Designing an antibody Fv against Haemophilus influenzae cytidine deaminase

Target, the CMP/dCMP-type deaminase domain of Haemophilus influenzae cytidine deaminase: DHQDDLINQAILAANQSHCPYSNSPHGIAILFKNGDMVTGRYAENAAFNPSLPALQTALNFAYLNDKKLSDIERIVMAEKALKLSHKTMAETLLSTLTSVELEYYSL

Starting Fv, with the heavy chain (HC) and light chain (LC) each numbered sequentially: VH: QVQLVQSGAEVKKPGASVKVSCKAFGYNFTSGGMHWVRQAPGQGLEWVGWIAIRVGYTRYAQKFQGRVTMTRDTSISTAYMELSRLRSDDTAVYYCARELKSDDGEERWYWGQGTMVTVSS VL: DIQMTQSPSSVSASVGDRVTIACQASQSIGDDLNWYQQRPGKAPQLLIYKASNLASGVPSRFSGSGSGTDFTLTINSLQPEDFATYYCQQDKAFPYTFGGGTKLEIK

Computed backbone of the complex, before any changes:
């Protein structure tokens, strides 16, 4: 139980990841200025390239629910990086989309 | 029928604290956020802060940092604002307010009836 | 913080008149501007959101225009119930800020 409940939501999303090959779960929680939140969880493919990173899953849910990138207040990733990490890729993608910086929590 | 019902008027002495409640009806309380806005007698509106209900994350106006705490209890659909170290210029009506957006993008704002807080010696 | 300057601070008008209220932001807020009506002793009520969209139940004699830094609320053919105080408010960035208000009084 974390003082910051958005971090707890990212952790919950990470724990719900499907990552049988890397054993490296990660999750994303995005908070918007209106108080809405979306999460994304990692869904791994054996070939890795077709895997669904948590950030892309969360962004897709945001788009489907008419959320705008300009409305993001906070973004948190929680990750247990045993065999691989998505931190750098998520930071790189976000830098092209928003000025909001990724907050990272290592499990 | 979305409705926000606030706790009753309070009279406090300088240095005390006050906790105002705002109970929500008629919508999914856990989704979204709650704003608090105050209005001193004869004056304009002043934003105090905001809380994201699901996660408890808060933002406060600078002048209230360190004196205000916003919380919620989702089990009873109630938001709270607590203001400490009260002084006479905190005398105001305090409102809770909530933005809700319909599926077609129409923006709606709902306001509580207001809670008068009077700070006097 | 984004400062909102509202003018005039008061206006006297007769039933049937057209009234225009101006609001200026200290930096660009796009169209992230709301207008509220407040009657004495009552909570504010939303009139206009996103600079120009009428809120549900608001009569068509109200209209809003502008973008960026300069915004206008127009009331055509004033009715007795329109004598109230009007506030602009930006919701571009926290802290949300309000204009100083315009009191519309019967002449």
């Amino acid at each position: 139980d974390h003082q910051d409940d958005l971090i707890n939501q990212a952790i919950l999303a990470a724990n719900q990841s499907h990552c049988p090959y890397s054993n490296s779960p990660h999750g994303i929680a995005i908070l918007f200025k209106n108080g809405d939140m979306v999460t994304g969880r990692y869904a791994e493919n054996a070939a890795f390239n077709p895997s669904l990173p948590a950030l892309q899953t969360a962004l897709n849910f945001a788009y489907l629910n008419d959320k705008k990138l300009s409305d993001i207040e906070r973004i948190v990733m929680a990750e247990k990086a045993l065999k691989l990490s998505h931190k750098t890729m998520a930071e790189t993608l976000l830098s092209t989309l928003t000025s909001v910086e990724l907050e990272y929590y290592s499990l | 029928q979305v409705q926000l019902v606030q706790s009753g008027a309070e009279v406090k002495k300088p240095g005390a604290s006050v906790k105002v409640s705002c109970k929500a009806f008629g919508y999914n309380f856990t989704s979204g956020g709650m704003h608090w806005v105050r209005q001193a007698p004869g004056q304009g509106l002043e934003w105090v802060g905001w809380i994201a209900i699901r996660v408890g994350y808060t933002r406060y106006a600078q002048k209230f940092q360190g004196r205000v705490t916003m919380t919620r209890d989702t089990s009873i659909s109630t938001a709270y604002m607590e203001l400490s170290r009260l002084r006479s210029d905190d005398t105001a009506v305090y409102y809770c307010a909530r933005e809700l957006k319909s599926d077609d993008g129409e923006e709606r704002w709902y306001w509580g009836q207001g809670t008068m807080v009077t700070v006097s010696s | 913080d984004i400062q909102m300057t509202q003018s005039p601070s008061s206006v006297s008008a007769s039933v049937g008149d057209r009234v225009t209220i101006a609001c200026q932001a200290s930096q660009s807020i796009g169209d992230d501007l709301n207008w509220y009506q407040q009657r004495p002793g009552k909570a504010p009520q939303l009139l206009i959101y996103k600079a120009s969209n009428l809120a549900s139940g608001v009569p068509s004699r109200f209209s809003g225009s502008g973008s960026g830094t300069d915004f206008t609320l127009t009331i055509n053919s004033l009715q007795p119930e329109d004598f109230a105080t009007y506030y602009c408010q930006q919701d571009k960035a926290f802290p949300y800020t309000f204009g100083g208000g315009t009191k519309l009084e019967i002449k």

All structures and effects on binding described here came from computation, and none was measured in an experiment.

Design 1 carried HC R54Q, and its predicted binding was stronger than that of the starting Fv. The arginine in CDR-H2 had packed against target M37, whereas the glutamine only grazed it, and HC S31 lost its hydrogen bond to target D36. These reduced contacts did not explain the gain. The design became the current lead.

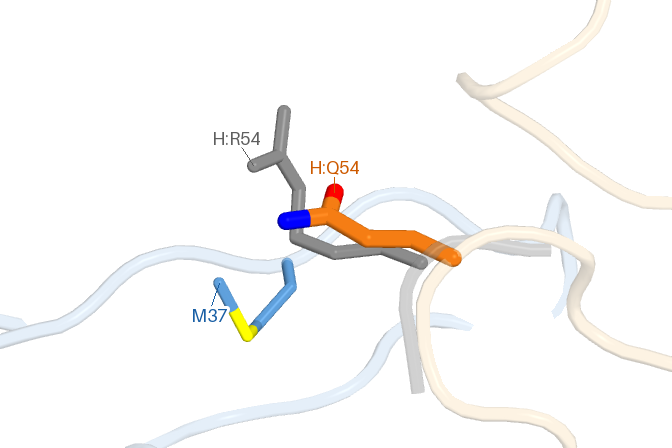
HC R54Q beside target M37, with the old side chain in gray, the new one in orange and target residues in blue. Only one of the repeated predictions is pictured each time, with dashes for its possible hydrogen bonds; the description keeps to bonds found in a majority of the models.

Design 2 introduced HC S31H+G32Q+V55H+G56Y, which made predicted binding far weaker. In the current lead, HC S31 and G32 of CDR-H1 lay lightly against the target around D36, while in CDR-H2, V55 packed against target D5 and L31 and G56 had no consistent contact. The mutant could not be placed reliably on the target. Every replacement was larger, so crowding was plausible, but no single mutation could be blamed. The set was dropped.

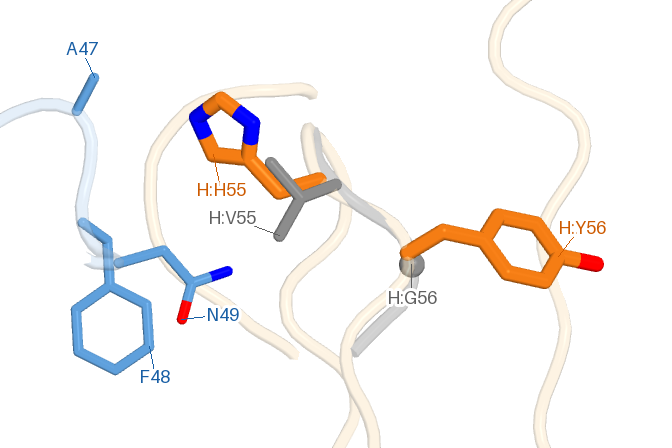
HC V55H+G56Y with target A47, F48 and N49, the old binder overlaid on the new pose.

With HC G33A, design 3 showed stronger predicted binding. This CDR-H1 position formed a main-chain hydrogen bond with the backbone of target N34 both before and after the mutation. Alanine allows fewer backbone conformations than glycine, so it may have steadied the loop in a shape suited to that bond. The current lead now held HC G33A+R54Q.

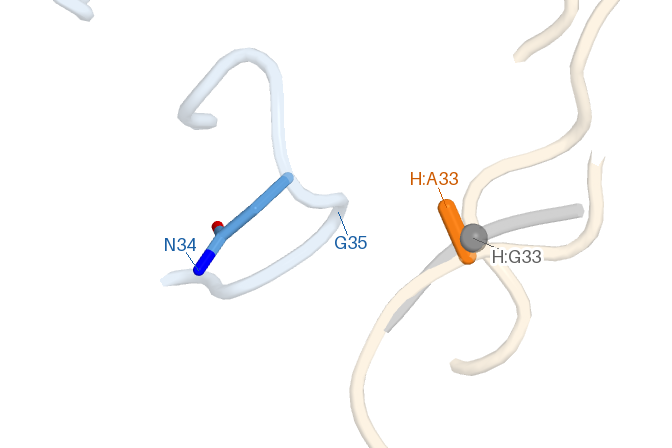
HC G33A with target N34 and G35.

Design 4, HC Y57Q, left predicted binding about the same. The CDR-H2 tyrosine had rested against target D4, L31, E73 and R74 and hydrogen-bonded to E73. Glutamine still packed against target L31 and R74, and hydrogen-bonded to R74 instead. Elsewhere, framework residue HC R72 gained a salt bridge to target D5, HC A52 lost its packing with target L31, and HC V55 lost a backbone hydrogen bond to target D5. The exchanges appeared to balance, and the tyrosine was kept.

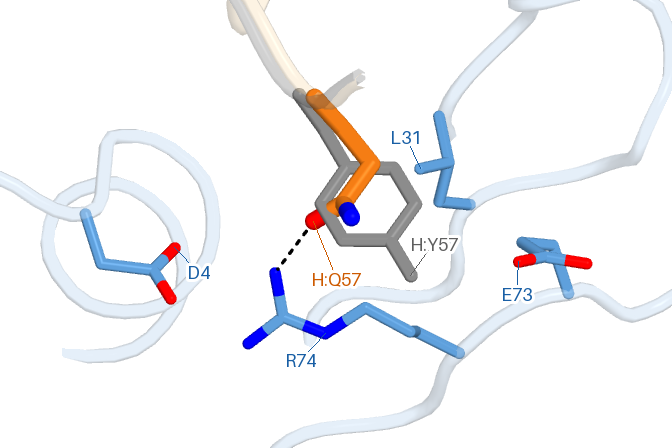
HC Y57Q among target D4, L31, E73 and R74.

Design 5 combined HC A33G+Q54F+G56S+L100V and was predicted to bind more weakly. HC F54 packed against target Q9 and M37, which the glutamine had only brushed, S56 just reached target D5, and position 100 in CDR-H3 stayed out of contact. HC G33 kept the backbone bond to target N34. HC W50 gained packing and R72 a salt bridge, but V55 lost its backbone bond to target D5 and Y57 its contact with target D4. Undoing the favorable alanine may have contributed, though this design could not isolate it. The current lead stood.

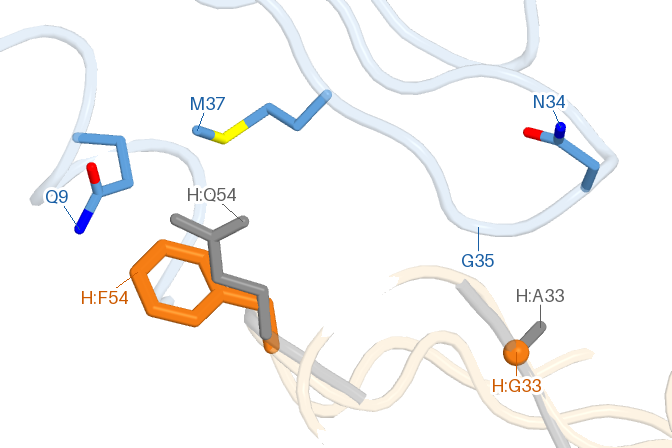
HC A33G+Q54F with target Q9, N34, G35 and M37.

LC F94E, in design 6, made no appreciable difference to predicted binding. The CDR-L3 phenylalanine had lain against target K33 and E73, and glutamate gave up that packing while putting a negative charge near E73. Heavy-chain contacts shifted both ways: among other changes, HC W50 lost its hydrogen bond to the backbone of target K33 but gained packing with E73, and HC R72 paired with target D5. Such rearrangement may have offset an otherwise unfavorable swap. The mutation was not kept.

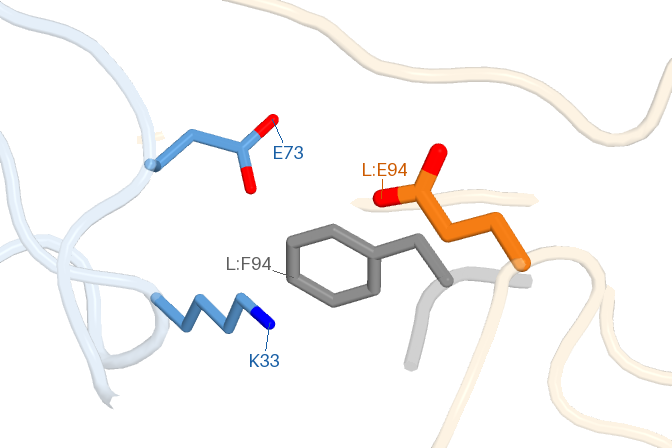
LC F94E next to target K33 and E73.

Design 7 tried HC Y57L, and predicted binding weakened. Leucine retained packing against target L31 and R74 but lost the contacts with D4 and E73, including the hydrogen bond. HC V55 also lost its backbone bond to target D5, and new links from HC R72 to target D5 and LC K92 to target K33 did not make up the difference. Since glutamine had been tolerated here, the position seemed to need a hydrogen-bonding group for the charged target pair E73 and R74, as well as packing. Tyrosine stayed.

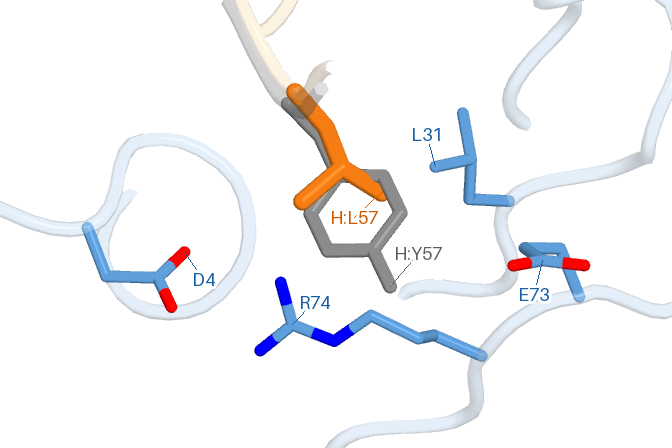
HC Y57L with target D4, L31, E73 and R74.

For design 8, HC S31T, predicted binding was essentially unchanged. Serine and threonine both made only glancing contact with target D36, so the added methyl group apparently had little to engage. LC K92 gained a backbone hydrogen bond to target K33, while HC V55 lost its hold on target D5 and HC Y57 on target D4. The current lead was retained.

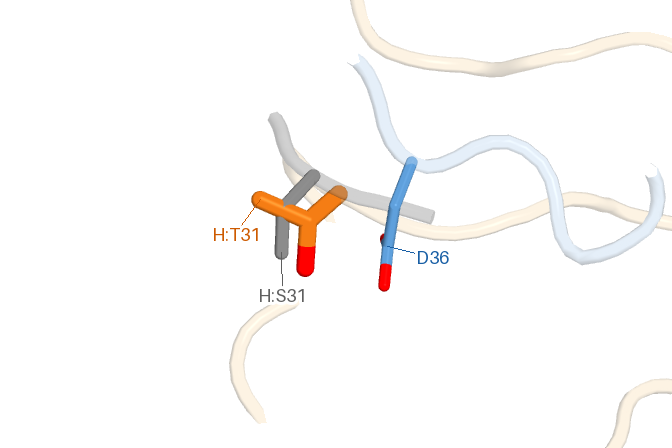
HC S31T beside target D36.

Design 9, HC A33G+M34I+Q54R with LC L33F, gave weaker predicted binding. HC position 34 and LC position 33 had no lasting target contact in either form. HC G33 still bonded to the backbone of target N34, and HC R54 only skimmed target D5, Q9 and M37. The hydrogen bonds from HC W50 to target K33 and from HC V55 to target D5 disappeared. Reversing both earlier gains was the simplest explanation, although the other mutations could have altered loop support. The design was set aside.

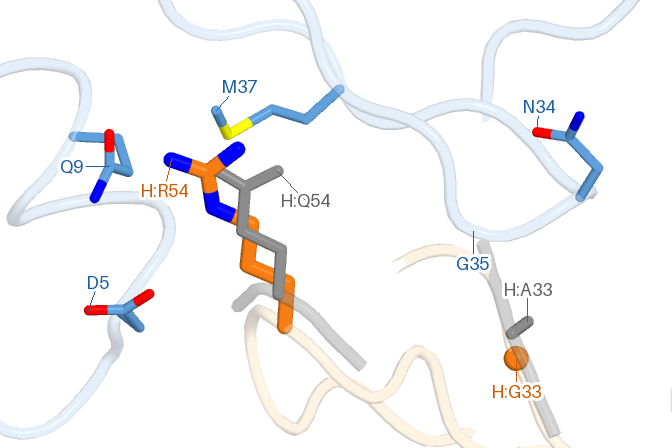
HC A33G+Q54R with target D5, Q9, N34, G35 and M37.

In design 10, HC V55L weakened predicted binding. Valine had fitted against target D5, L6 and L31, with its backbone hydrogen-bonded to that of D5. Leucine contacted target M37 instead. Its neighbors suffered too: HC A52 left target L31, and HC Y57 lost its packing with target D4 and its hydrogen bond to target E73. Both side chains are hydrophobic, so shape was the likely issue, with the longer leucine fitting poorly and displacing CDR-H2. Valine was kept.

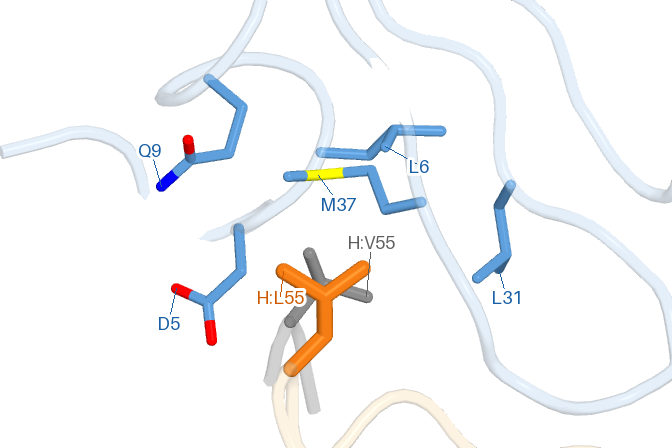
HC V55L among target D5, L6, Q9, L31 and M37.

Design 11 carried HC S31Y+G32Y+W50Q+Q54H, and its predicted binding was much weaker. In the current lead, the HC G32 backbone hydrogen-bonded to target D36, and HC W50 in CDR-H2 packed against target K33 and bonded to its backbone. HC S31 and Q54 made only marginal contacts. No trustworthy bound arrangement emerged for the mutant. Added bulk in CDR-H1 and loss of the indole ring were both possible causes, and none of the mutations went forward.

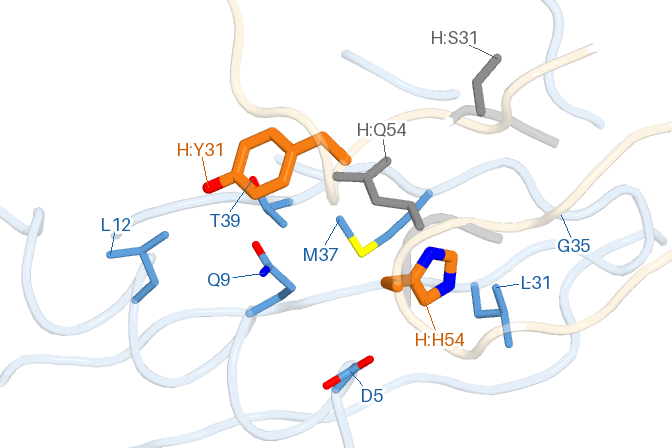
HC S31Y+Q54H with target residues including D5, Q9, L31, G35 and M37.

Design 12, HC D104G, roughly matched the current lead in predicted binding. Neither residue at this CDR-H3 position made steady contact with the target. Framework residues HC T71 and R72 picked up contacts with target H2 and D1, respectively, at the end of the modelled chain, without evident benefit. The mutation was not adopted.

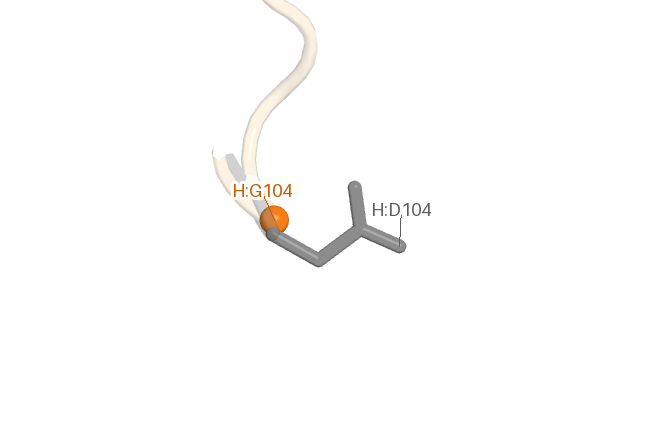
HC D104G, with no target residue near enough to be drawn.

Design 13 joined HC G32L+Q54V+V55H to LC Y96R and was predicted to bind far more weakly. It replaced both the glycine that bonded to target D36 and the valine seated against target D5, L6 and L31. HC Q54 and LC Y96 had been peripheral, the latter just touching target K33. The mutant's placement was too uncertain to read new contacts. As in design 2, enlarging HC positions 32 and 55 was a plausible but unproven cause, and the current lead remained.

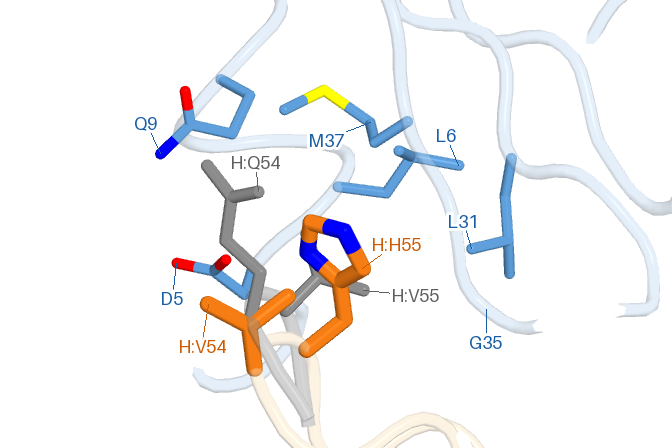
HC Q54V+V55H with target D5, L6, Q9, L31, G35 and M37.

With HC Q54R+E99P+S102G+E106K, design 14 held predicted binding about level. This time HC R54 formed a salt bridge with target D5 and a hydrogen bond with target Q9, while the mutated CDR-H3 positions stayed off the target. LC K50 no longer sat near the like-charged target K68, but HC V55 lost its backbone bond to target D5 and HC Y57 its packing with target D4. The effect of arginine at HC 54 therefore seemed to depend on its surroundings. The set was not kept.

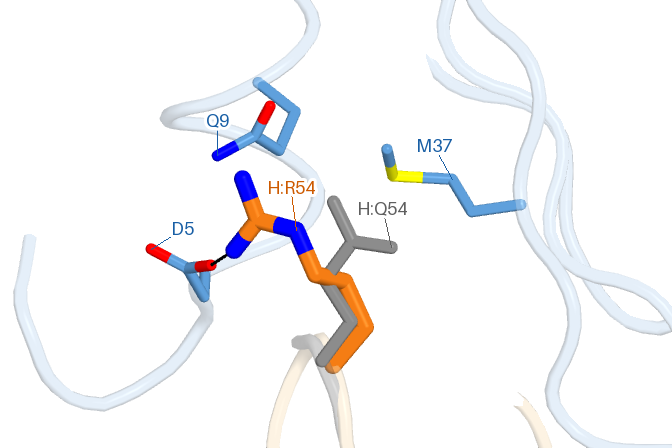
HC Q54R with target D5, Q9 and M37.

Design 15 paired HC G32Q+Y57K with LC K92E+F94W, and predicted binding became far weaker. The mutations altered the glycine bonded to target D36, the tyrosine spanning target L31, E73 and R74, and CDR-L3 residues beside target K33. No dependable model of the complex was obtained, so the cause stayed unresolved, although replacement of HC G32 was shared with designs 2, 11 and 13. The design was discarded.

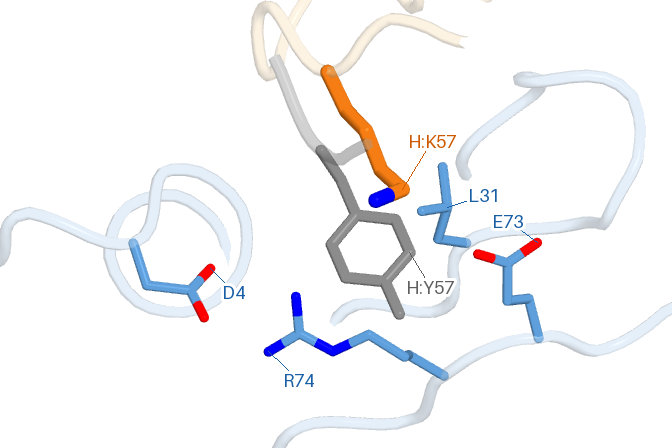
HC Y57K with target D4, L31, E73 and R74.

Design 16 combined HC G56A+R108N with LC I29V+A93E, and predicted binding was stronger. HC positions 56 and 108 and LC position 29 had no persistent target contact before or after. LC E93 in CDR-L3 came just within reach of target K33, which the alanine had not contacted. Attraction between those opposite charges, or a stiffer CDR-H2 with alanine at 56, might have helped, but the contacts were too slight to settle it and no mutation was tested alone. All four were carried forward.

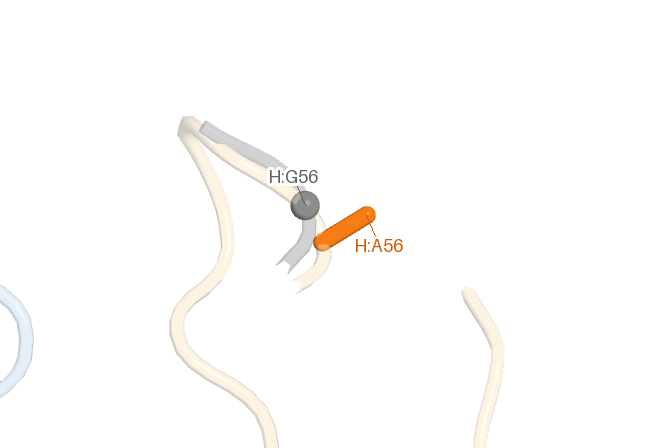
HC G56A, with no target residue close enough to show.

Design 16 was the best overall, carrying HC G33A+R54Q+G56A+R108N and LC I29V+A93E. Its predicted binding was far stronger than that of the starting Fv, and its interface was modelled with moderate confidence.

Final sequence: VH: QVQLVQSGAEVKKPGASVKVSCKAFGYNFTSGAMHWVRQAPGQGLEWVGWIAIQVAYTRYAQKFQGRVTMTRDTSISTAYMELSRLRSDDTAVYYCARELKSDDGEENWYWGQGTMVTVSS VL: DIQMTQSPSSVSASVGDRVTIACQASQSVGDDLNWYQQRPGKAPQLLIYKASNLASGVPSRFSGSGSGTDFTLTINSLQPEDFATYYCQQDKEFPYTFGGGTKLEIK

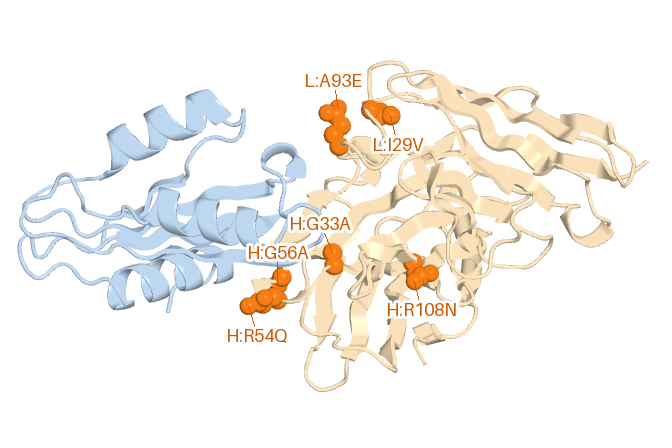
The whole final complex, with the target in pale blue, the binder in pale orange and side chains that differ from the start as orange spheres.

Taken together, the predictions favored a binder that gripped this target mainly through CDR-H2, with CDR-H1 supplying a backbone bond. HC A52 and V55 provided compact hydrophobic side chains against target L31, with the valine also reaching D5 and L6. HC W50 packed against target K33 and bonded to its backbone, and HC R59 formed a salt bridge with target E73, though W50 was never varied alone and A52 and R59 not at all. HC 57 suited a side chain able both to pack and to hydrogen-bond near target E73 and R74, either tyrosine or glutamine. Alanine was preferred to glycine at HC 33, opposite target N34, and glutamine to arginine at HC 54 when that was the only change. LC F94 covered target K33 and E73 but was replaceable, and the CDR-H3 positions tested made no steady contact.

The predictions argued against leucine at HC 55 or 57, and for leaving glycine at HC 32. Every design that enlarged that glycine had far weaker predicted binding, although always alongside other mutations. The modelled gains came from keeping the central contacts intact and making modest changes around them.